# Side-chain recognition between a minibinder and a Pneumocystis protein

A helical tryptophan marks this site on the 4'-phosphopantetheinyl transferase domain-containing protein from Pneumocystis, where aromatic rings share the surface with many arginines and lysines.

Target sequence: MIRGIGIDIVCTNRIIKIFERRRTFVEKFCKRILRIDEQNTRPDLNDKNRLIFWICTRWAAKEAAFKAINFKQKLRWKDIQICKYENNQPYIQLWNKGKQAEQMKLSISHDGDYVIAFVIW

Starting 83-residue minibinder: MTLEEKLEEARKMAEEIRKEKDDKERLRKVINLVRYLYAKGVFPNEIQEIRNELFEAMVDGDDEQKRKEAEKQFIKLTQLLSQ

A model of the two together, with the target as the first chain:
């Protein structure tokens, strides 16, 4: 049974402008938004295009997860982990008080300057 | 829910923000109101930009910058809800 769905779109140009303006943005994003397991997937800092896409993907996916939950559960940024199966298919692992909770289906697409995330709960 | 039901819930959330004296809790409540409207598709163009600006402040701002941004966005939200 589908308990909720969420979709979100992020424009990469917004993150590019912030990154150019503030060199510490990536560090603060990782520290404030991501779990440590997600931080360990960070691309090389010298690969700006991959970094921007990686940030936008995680932002969009977490926002889509917030929409799918739609206030039925209290949810913080770090309660939502973007993971990949061995075949590189993404999914979401939810966390509750340091313990693994349910998983959510996740699909990501991008074209041009846009990243779209779709979540099923 | 109908649009009017969504707006009435949002107005109740706005009243809770007006009563909140703690800066951190006020910020959290502003974020929650934005997420509610965003999830419900109410004022989609305006809420998208508010969400984007709040996200930047949440990631990169210090406590004073976050407080100021929350107040700025709350003013915009109350203007939308008063229509």
């Amino acid at each position: 049974m589908i308990r909720g769905i969420g979709i979100d779109i992020v424009c990469t140009n917004r993150i590019i402008k912030i990154f150019e303006r503030r060199r510490t943005f990536v560090e603060k994003f990782c520290k404030r938004i991501l779990r440590i397991d997600e931080q360990n997937t960070r691309p090389d800092l010298n690969d700006k295009n991959r970094l921007i896409f990686w940030i936008c993907t995680r932002w969009a996916a977490k926002e889509a997860a917030f929409k799918a939950i739609n206030f039925k559960q209290k949810l913080r940024w770090k309660d939502i982990q973007i993971c990949k199966y061995e075949n590189n298919q993404p999914y979401i692992q939810l966390w509750n008080k340091g313990k693994q909770a349910e998983q959510m289906k996740l699909s990501i697409s991008h074209d041009g300057d846009y990243v779209i995330a779709f979540v099923i709960w | 829910m109908t649009l009017e039901e969504k707006l009435e819930e949002a107005r109740k959330m706005a009243e809770e923000i007006r009563k909140e004296k703690d800066d951190k809790e006020r910020l959290r409540k502003v974020i929650n109101l934005v997420r509610y409207l965003y999830a419900k598709g109410v004022f989609p163009n305006e809420i998208q930009e508010i969400r984007n600006e709040l996200f930047e402040a949440m990631v990169d701002g210090d406590d004073e910058q976050k407080r100021k941004e929350a107040e700025k966005q709350f003013i915009k939200l109350t203007q939308l809800l008063s229509q």

All structures and outcomes here are computed rather than measured, with each change in binding reflecting how a structure prediction model rates the interface. Each mutant is made from and compared with the best so far, called the working design. Mutations are always in the binder.

## 1. Positions 38, 40 and 55

This mutant combines Y to W at position 38 and K to E at position 40, in helix 2, with F to I at position 55, in helix 3. Y38 hydrogen-bonds to target D8 and K67, K40 grazes target N70, and F55 rests against target F29, I33, W59 and W77.

The calculation strongly disfavors the combination and finds no reliable binding pose. Lost hydrogen bonds or packing could be responsible, but the mutations cannot be judged separately.

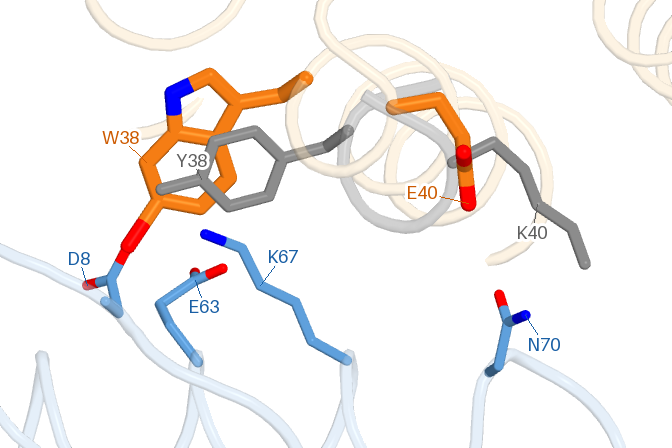
Y to W at position 38 and K to E at position 40 (old side chains gray, new orange), with target D8, E63, K67 and N70 (blue). Each close-up shows one of several predicted models, with close polar atoms joined by dashes; the description keeps to bonds found in a majority of the models.

## 2. Position 60

D to A at position 60 removes a helix 3 carboxylate that forms salt bridges with target R22 and K28. D60 also touches target F25.

The mutant is disfavored. A60 reaches target R22 and K28 through backbone hydrogen bonds but loses F25, suggesting that a methyl group covers too little of this patch.

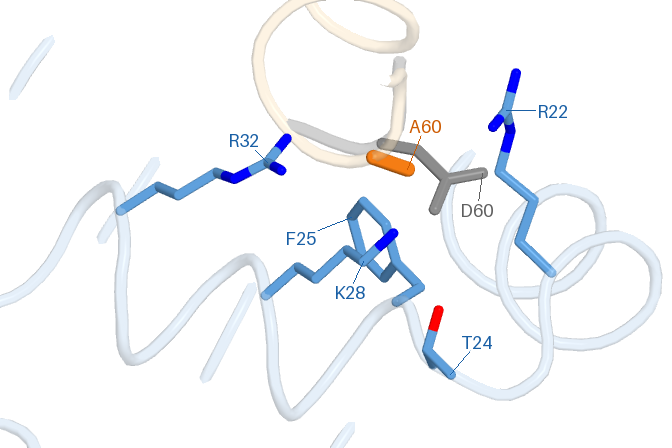
D to A at position 60, beside target R22, F25 and K28.

## 3. Position 59

Binder V59, in helix 3, nestles among target F25, K28, F29 and I33, with a backbone hydrogen bond to target R32. The mutation is V to D at position 59.

It is strongly disfavored, and the binder cannot be placed with confidence. Burying a charge among largely nonpolar neighbors is the likely cost.

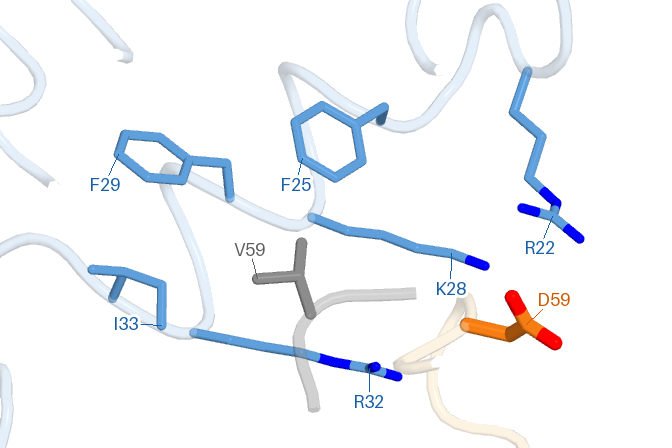
V to D at position 59, overlaid on the earlier design's pose, with target F25, K28, F29 and I33.

## 4. Positions 49, 51 and 55

Helix 3 receives E to D at position 49, R to P at position 51 and F to Y at position 55. E49 pairs with target R14, R51 pairs with target D8 and E63, and F55 lies against the target's aromatic rings.

The set is heavily disfavored, leaving no dependable pose. Proline may distort the helix, although the shorter acid or the added hydroxyl could also contribute.

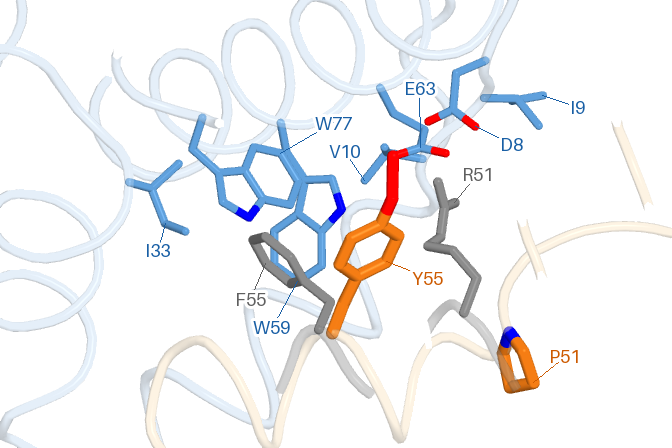
F to Y at position 55 and R to P at position 51, with target D8, I33, W59, E63 and W77.

## 5. Position 60

D to M at position 60 replaces the acidic partner of target R22 and K28 with a flexible, nonpolar chain.

The calculation favors this mutant, which becomes the working design. M60 lies along target R22, F25 and K28. Arginine and lysine have hydrocarbon stems beneath their charges, and packing against these and the ring apparently outweighs the lost salt bridges.

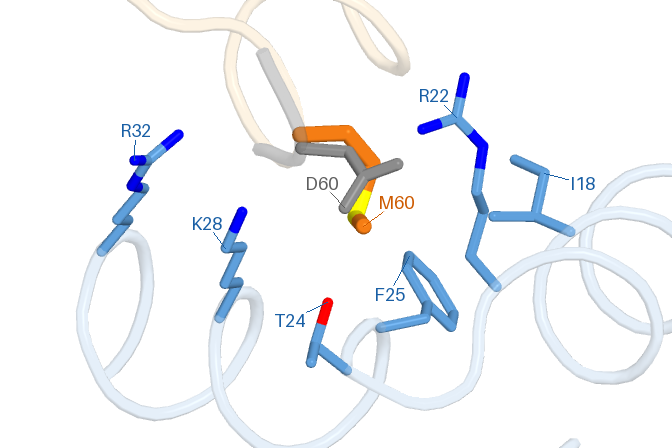
D to M at position 60, with target R22, T24, F25 and K28.

## 6. Position 48

Q to V at position 48 alters a helix 3 residue that only brushes target I9.

Predicted binding is essentially unchanged, and Q48 stays. The valine makes no lasting target contact, consistent with a peripheral position.

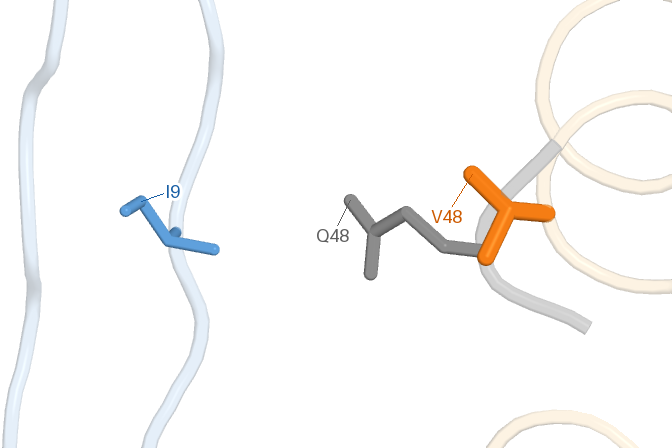
Q to V at position 48, with target I9.

## 7. Positions 36, 52 and 67

The mutations are Y to F at position 36, N to D at position 52 and R to F at position 67, in helices 2, 3 and 4 respectively. Y36 touches target F71, N52 touches target R14, and R67 has no stable target partner.

The calculation is indifferent, so none is kept. F36 preserves the ring contact, D52 adds a salt bridge to target R14, and F67 remains unengaged. The new ion pair brings no evident gain, though opposing effects could cancel.

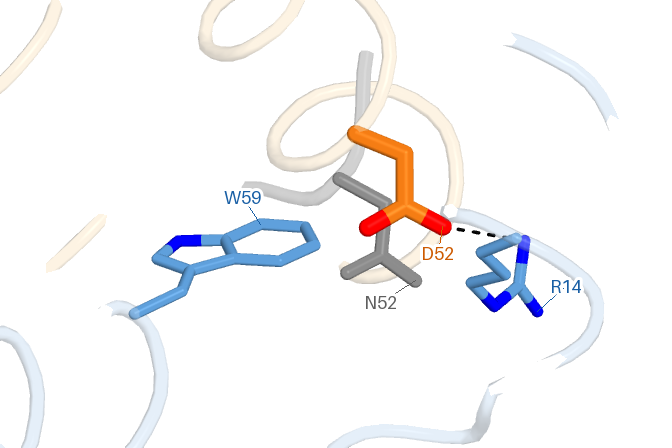
N to D at position 52, near target R14 and W59.

## 8. Position 52

N to Y at position 52 puts an aromatic ring in place of the small amide beside target R14.

This mutation is favored and joins M60 in the working design. Y52 contacts target R14, I15 and W59 and hydrogen-bonds to the backbone of target C11. Its broader surface and polar tip probably compensate for two losses: the hydrogen bond from binder Y38 to target D8, and the contact of binder F55 with target W77.

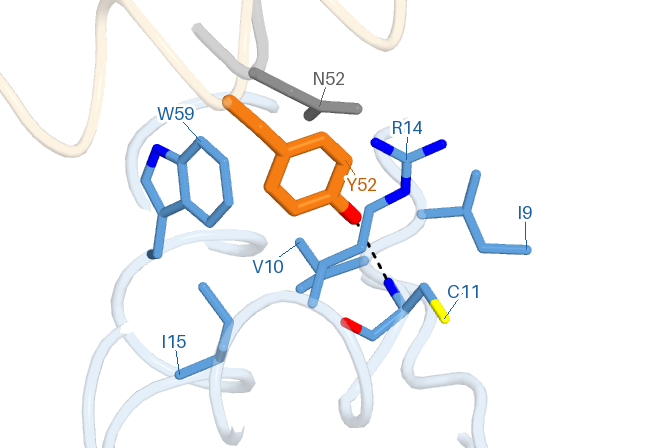
N to Y at position 52, among target C11, R14, I15 and W59.

## 9. Position 51

Binder R51 now forms a salt bridge with target D8, hydrogen-bonds to the backbone of target I9 and leans on target W59. The mutant carries R to N at position 51.

The calculation strongly disfavors it. N51 merely grazes target E63, and the binder shifts, breaking the salt bridge between its E25 and target K74. Asparagine presumably lacks the reach and charge to anchor this part of the helix.

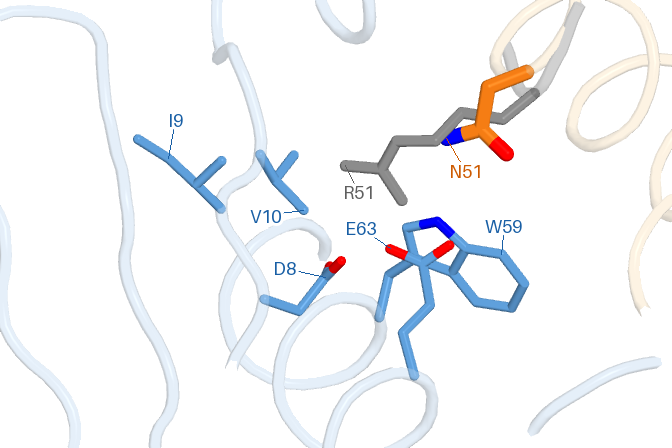
R to N at position 51, with target D8, I9, W59 and E63.

## 10. Position 59

V to F at position 59 enlarges the side chain surrounded by target F25, K28, F29 and I33.

The mutant is sharply disfavored. Binder F59 gains target W59 but loses K28, while binder Y52 and F55 both lose target I15. The ring seems to crowd its neighbors out of place.

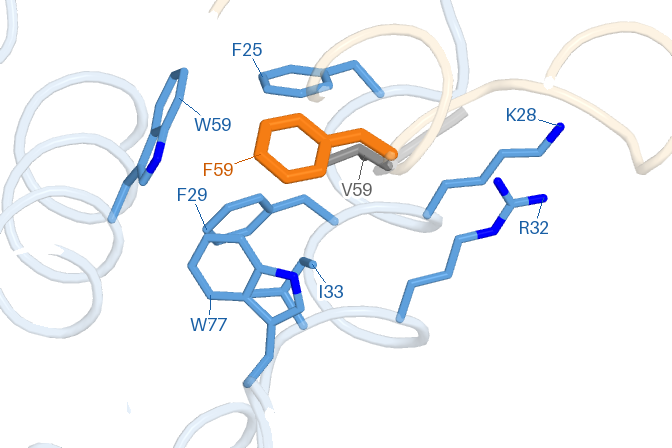
V to F at position 59, with target F25, F29, I33 and W59.

## 11. Position 32

In helix 2, N to E at position 32 introduces a charge where the binder rests on target F71.

Neither favored nor disfavored, the mutation is left behind. E32 keeps the same contact and forms no salt bridge, which may explain the small effect.

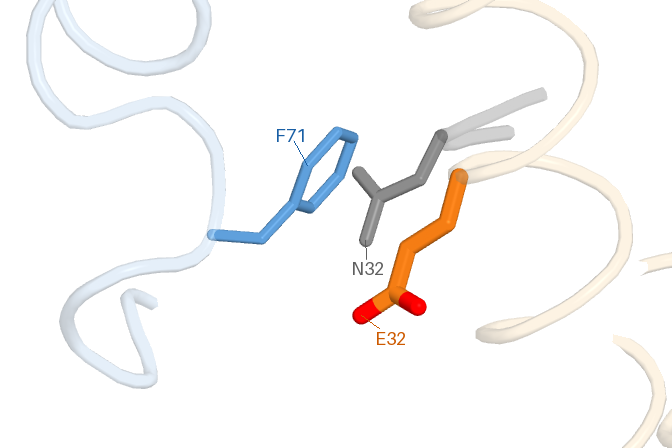
N to E at position 32, beside target F71.

## 12. Position 56

E to V at position 56 replaces a helix 3 residue that lies against target I18 and pairs with target R21 and R22.

The calculation strongly disfavors the change and yields no trustworthy pose. A short nonpolar chain cannot balance those arginines, so the lost salt bridges are a plausible cause.

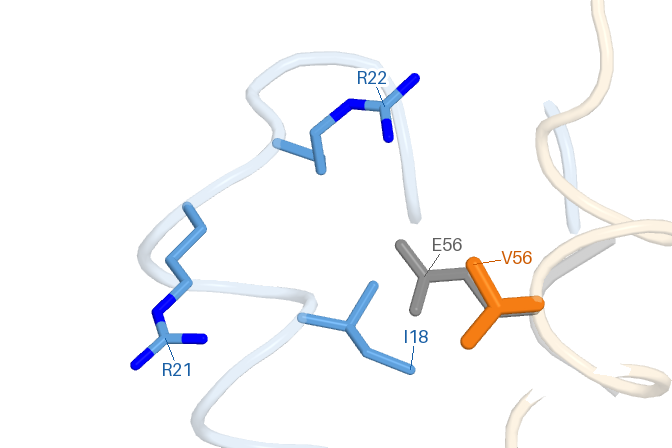
E to V at position 56, with target I18, R21 and R22.

## 13. Position 51

R to G at position 51 deletes the side chain that reaches target D8, I9 and W59.

This mutant is disfavored. G51 scarcely touches target W59, and losing the arginine's polar anchoring is the likely penalty. It is milder than with asparagine, perhaps because that mutant also shifts the pose.

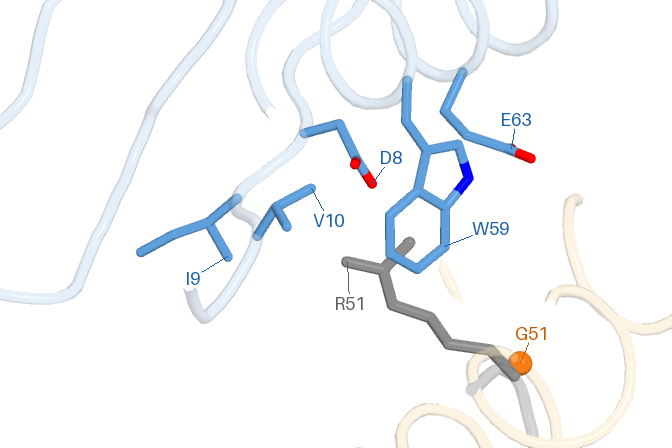
R to G at position 51, with target D8, I9 and W59.

## 14. Position 31

Binder I31, in helix 2, has no persistent contact with the target. The mutation is I to M at position 31.

It is favored by the calculation and enters the working design. M31 just reaches target W77. The longer, unbranched chain may suit that ring, but so faint a contact does not fully explain the gain.

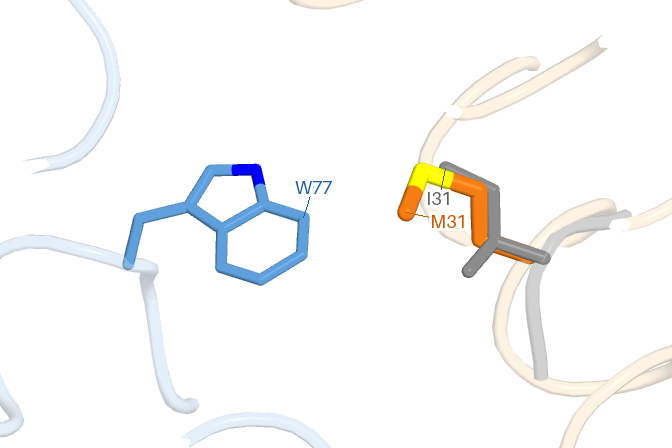
I to M at position 31, near target W77.

## 15. Positions 38, 48 and 66

Y to D at position 38 accompanies Q to M at position 48 and K to R at position 66. Y38 rests on target K67, Q48 skims target R14, and K66, in helix 4, sits near the similarly charged target R32.

The combination is favored, and all three are carried forward. D38 forms a salt bridge with target K67 despite lying near target D8, while M48 and R66 behave much like their predecessors. Elsewhere, binder M13 gains target F71, and binder E25 pairs with target R76. The added salt bridges may help, but no single mutation can be credited.

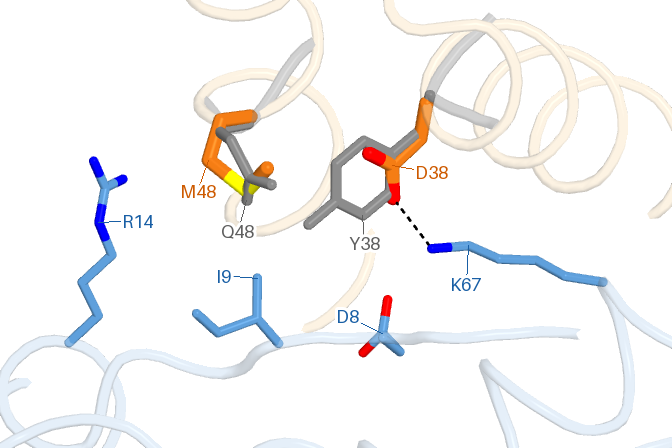
Y to D at position 38 and Q to M at position 48, with target D8, I9, R14 and K67.

## 16. Positions 35, 52 and 60

This mutant has R to Y at position 35, Y to Q at position 52 and M to Q at position 60. R35, in helix 2, pairs with target E63 and touches target F66 and F71. Y52 engages target C11, R14 and W59, while M60 covers target R22, T24, F25 and K28.

Together they are strongly disfavored. Y35 exchanges the salt bridge for a hydrogen bond, Q52 retains only target R14, and Q60 loses packing against target T24 and K28. The penalty may be spread across all three sites.

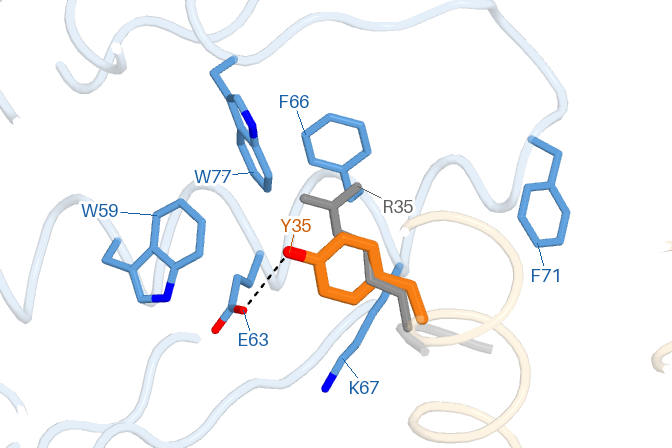
R to Y at position 35, with target E63, F66, K67 and W77.

## 17. Position 35

R to F at position 35 changes only the arginine that spans target E63, F66 and F71.

The calculation disfavors it. F35 keeps those neighbors and adds target K67 and W77, but cannot form the salt bridge. Binder R51 pairs with target E63 instead and leaves target W59. Wider packing apparently does not replace the charge at position 35.

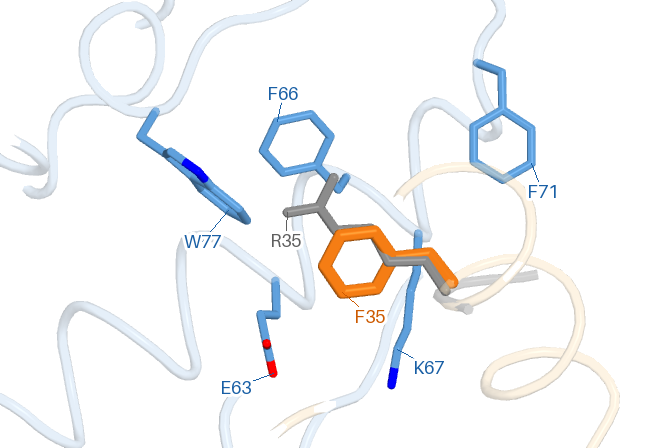
R to F at position 35, among target E63, F66, K67, F71 and W77.

## 18. Position 59

V to I at position 59 adds one carbon to the side chain facing target F25, K28, F29 and I33.

The calculation shows no clear preference, and valine stays. I59 reproduces its contacts, suggesting room for a slightly larger aliphatic group but no reward for it.

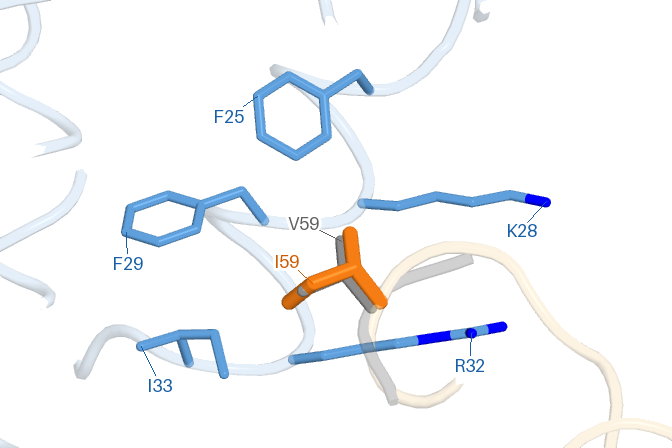
V to I at position 59, with target F25, K28, F29 and I33.

## 19. Position 55

The ring of binder F55 now meets target I15, F25, F29 and W59. Here F to I at position 55 is made alone.

The mutant is disfavored. I55 keeps only target W59, which binder R51 and Y52 cease to touch. Isoleucine is hydrophobic too, but probably too short to span this cluster.

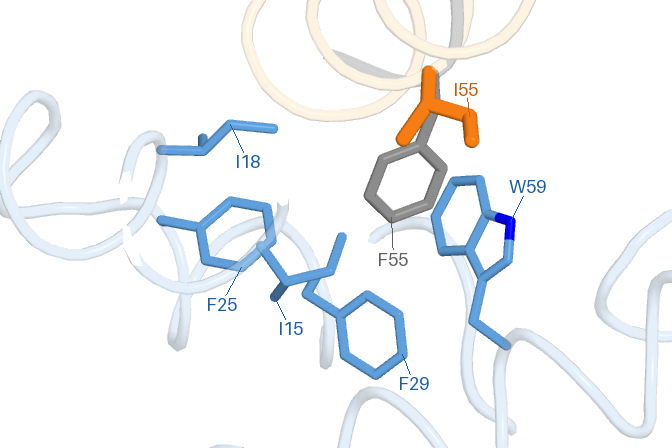
F to I at position 55, with target I15, F25, F29 and W59.

## What the target wants from a binder

Mutant 15 is the best overall, strongly favored over the start by the calculation, with a confidently predicted interface. It carries M31, D38, M48, Y52, M60 and R66.

Final sequence: MTLEEKLEEARKMAEEIRKEKDDKERLRKVMNLVRYLDAKGVFPNEIMEIRYELFEAMVMGDDEQRRKEAEKQFIKLTQLLSQ

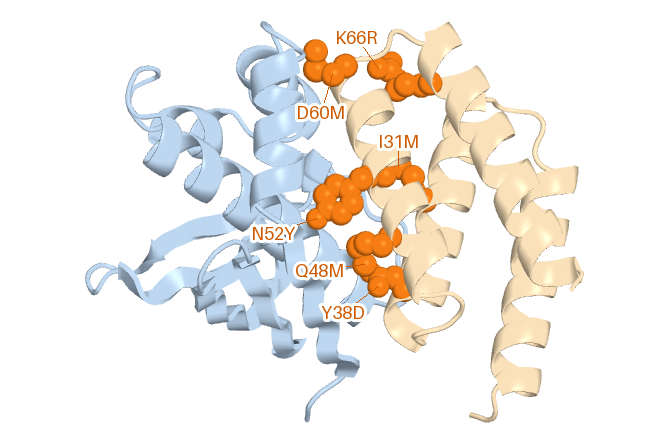
The final complex, with the target pale blue, the binder pale orange and side chains that differ from the start as orange spheres.

The predictions favor a closely fitted nonpolar face on binder helix 3: phenylalanine at 55 against target W59 and its neighbors, valine or isoleucine at 59, and methionine at 60 along the stems of target R22 and K28. Tyrosine at 52 extends this face and adds a hydrogen bond to the target backbone.

Around that core, they favor long, complementary charges: binder R51 for target D8, binder E56 for target R21 and R22, and binder R35 for target E63. Methionine at 31, near target W77, is also preferred, whereas binder D38, M48 and R66 are supported only as a group. Binder positions 32, 36, 48 and 67 appear tolerant of the substitutions tried.

The predictions argue against a carboxylate or bulky ring at 59, alanine at 60, isoleucine in place of the ring at 55, and uncharged replacements at 35, 51 or 56.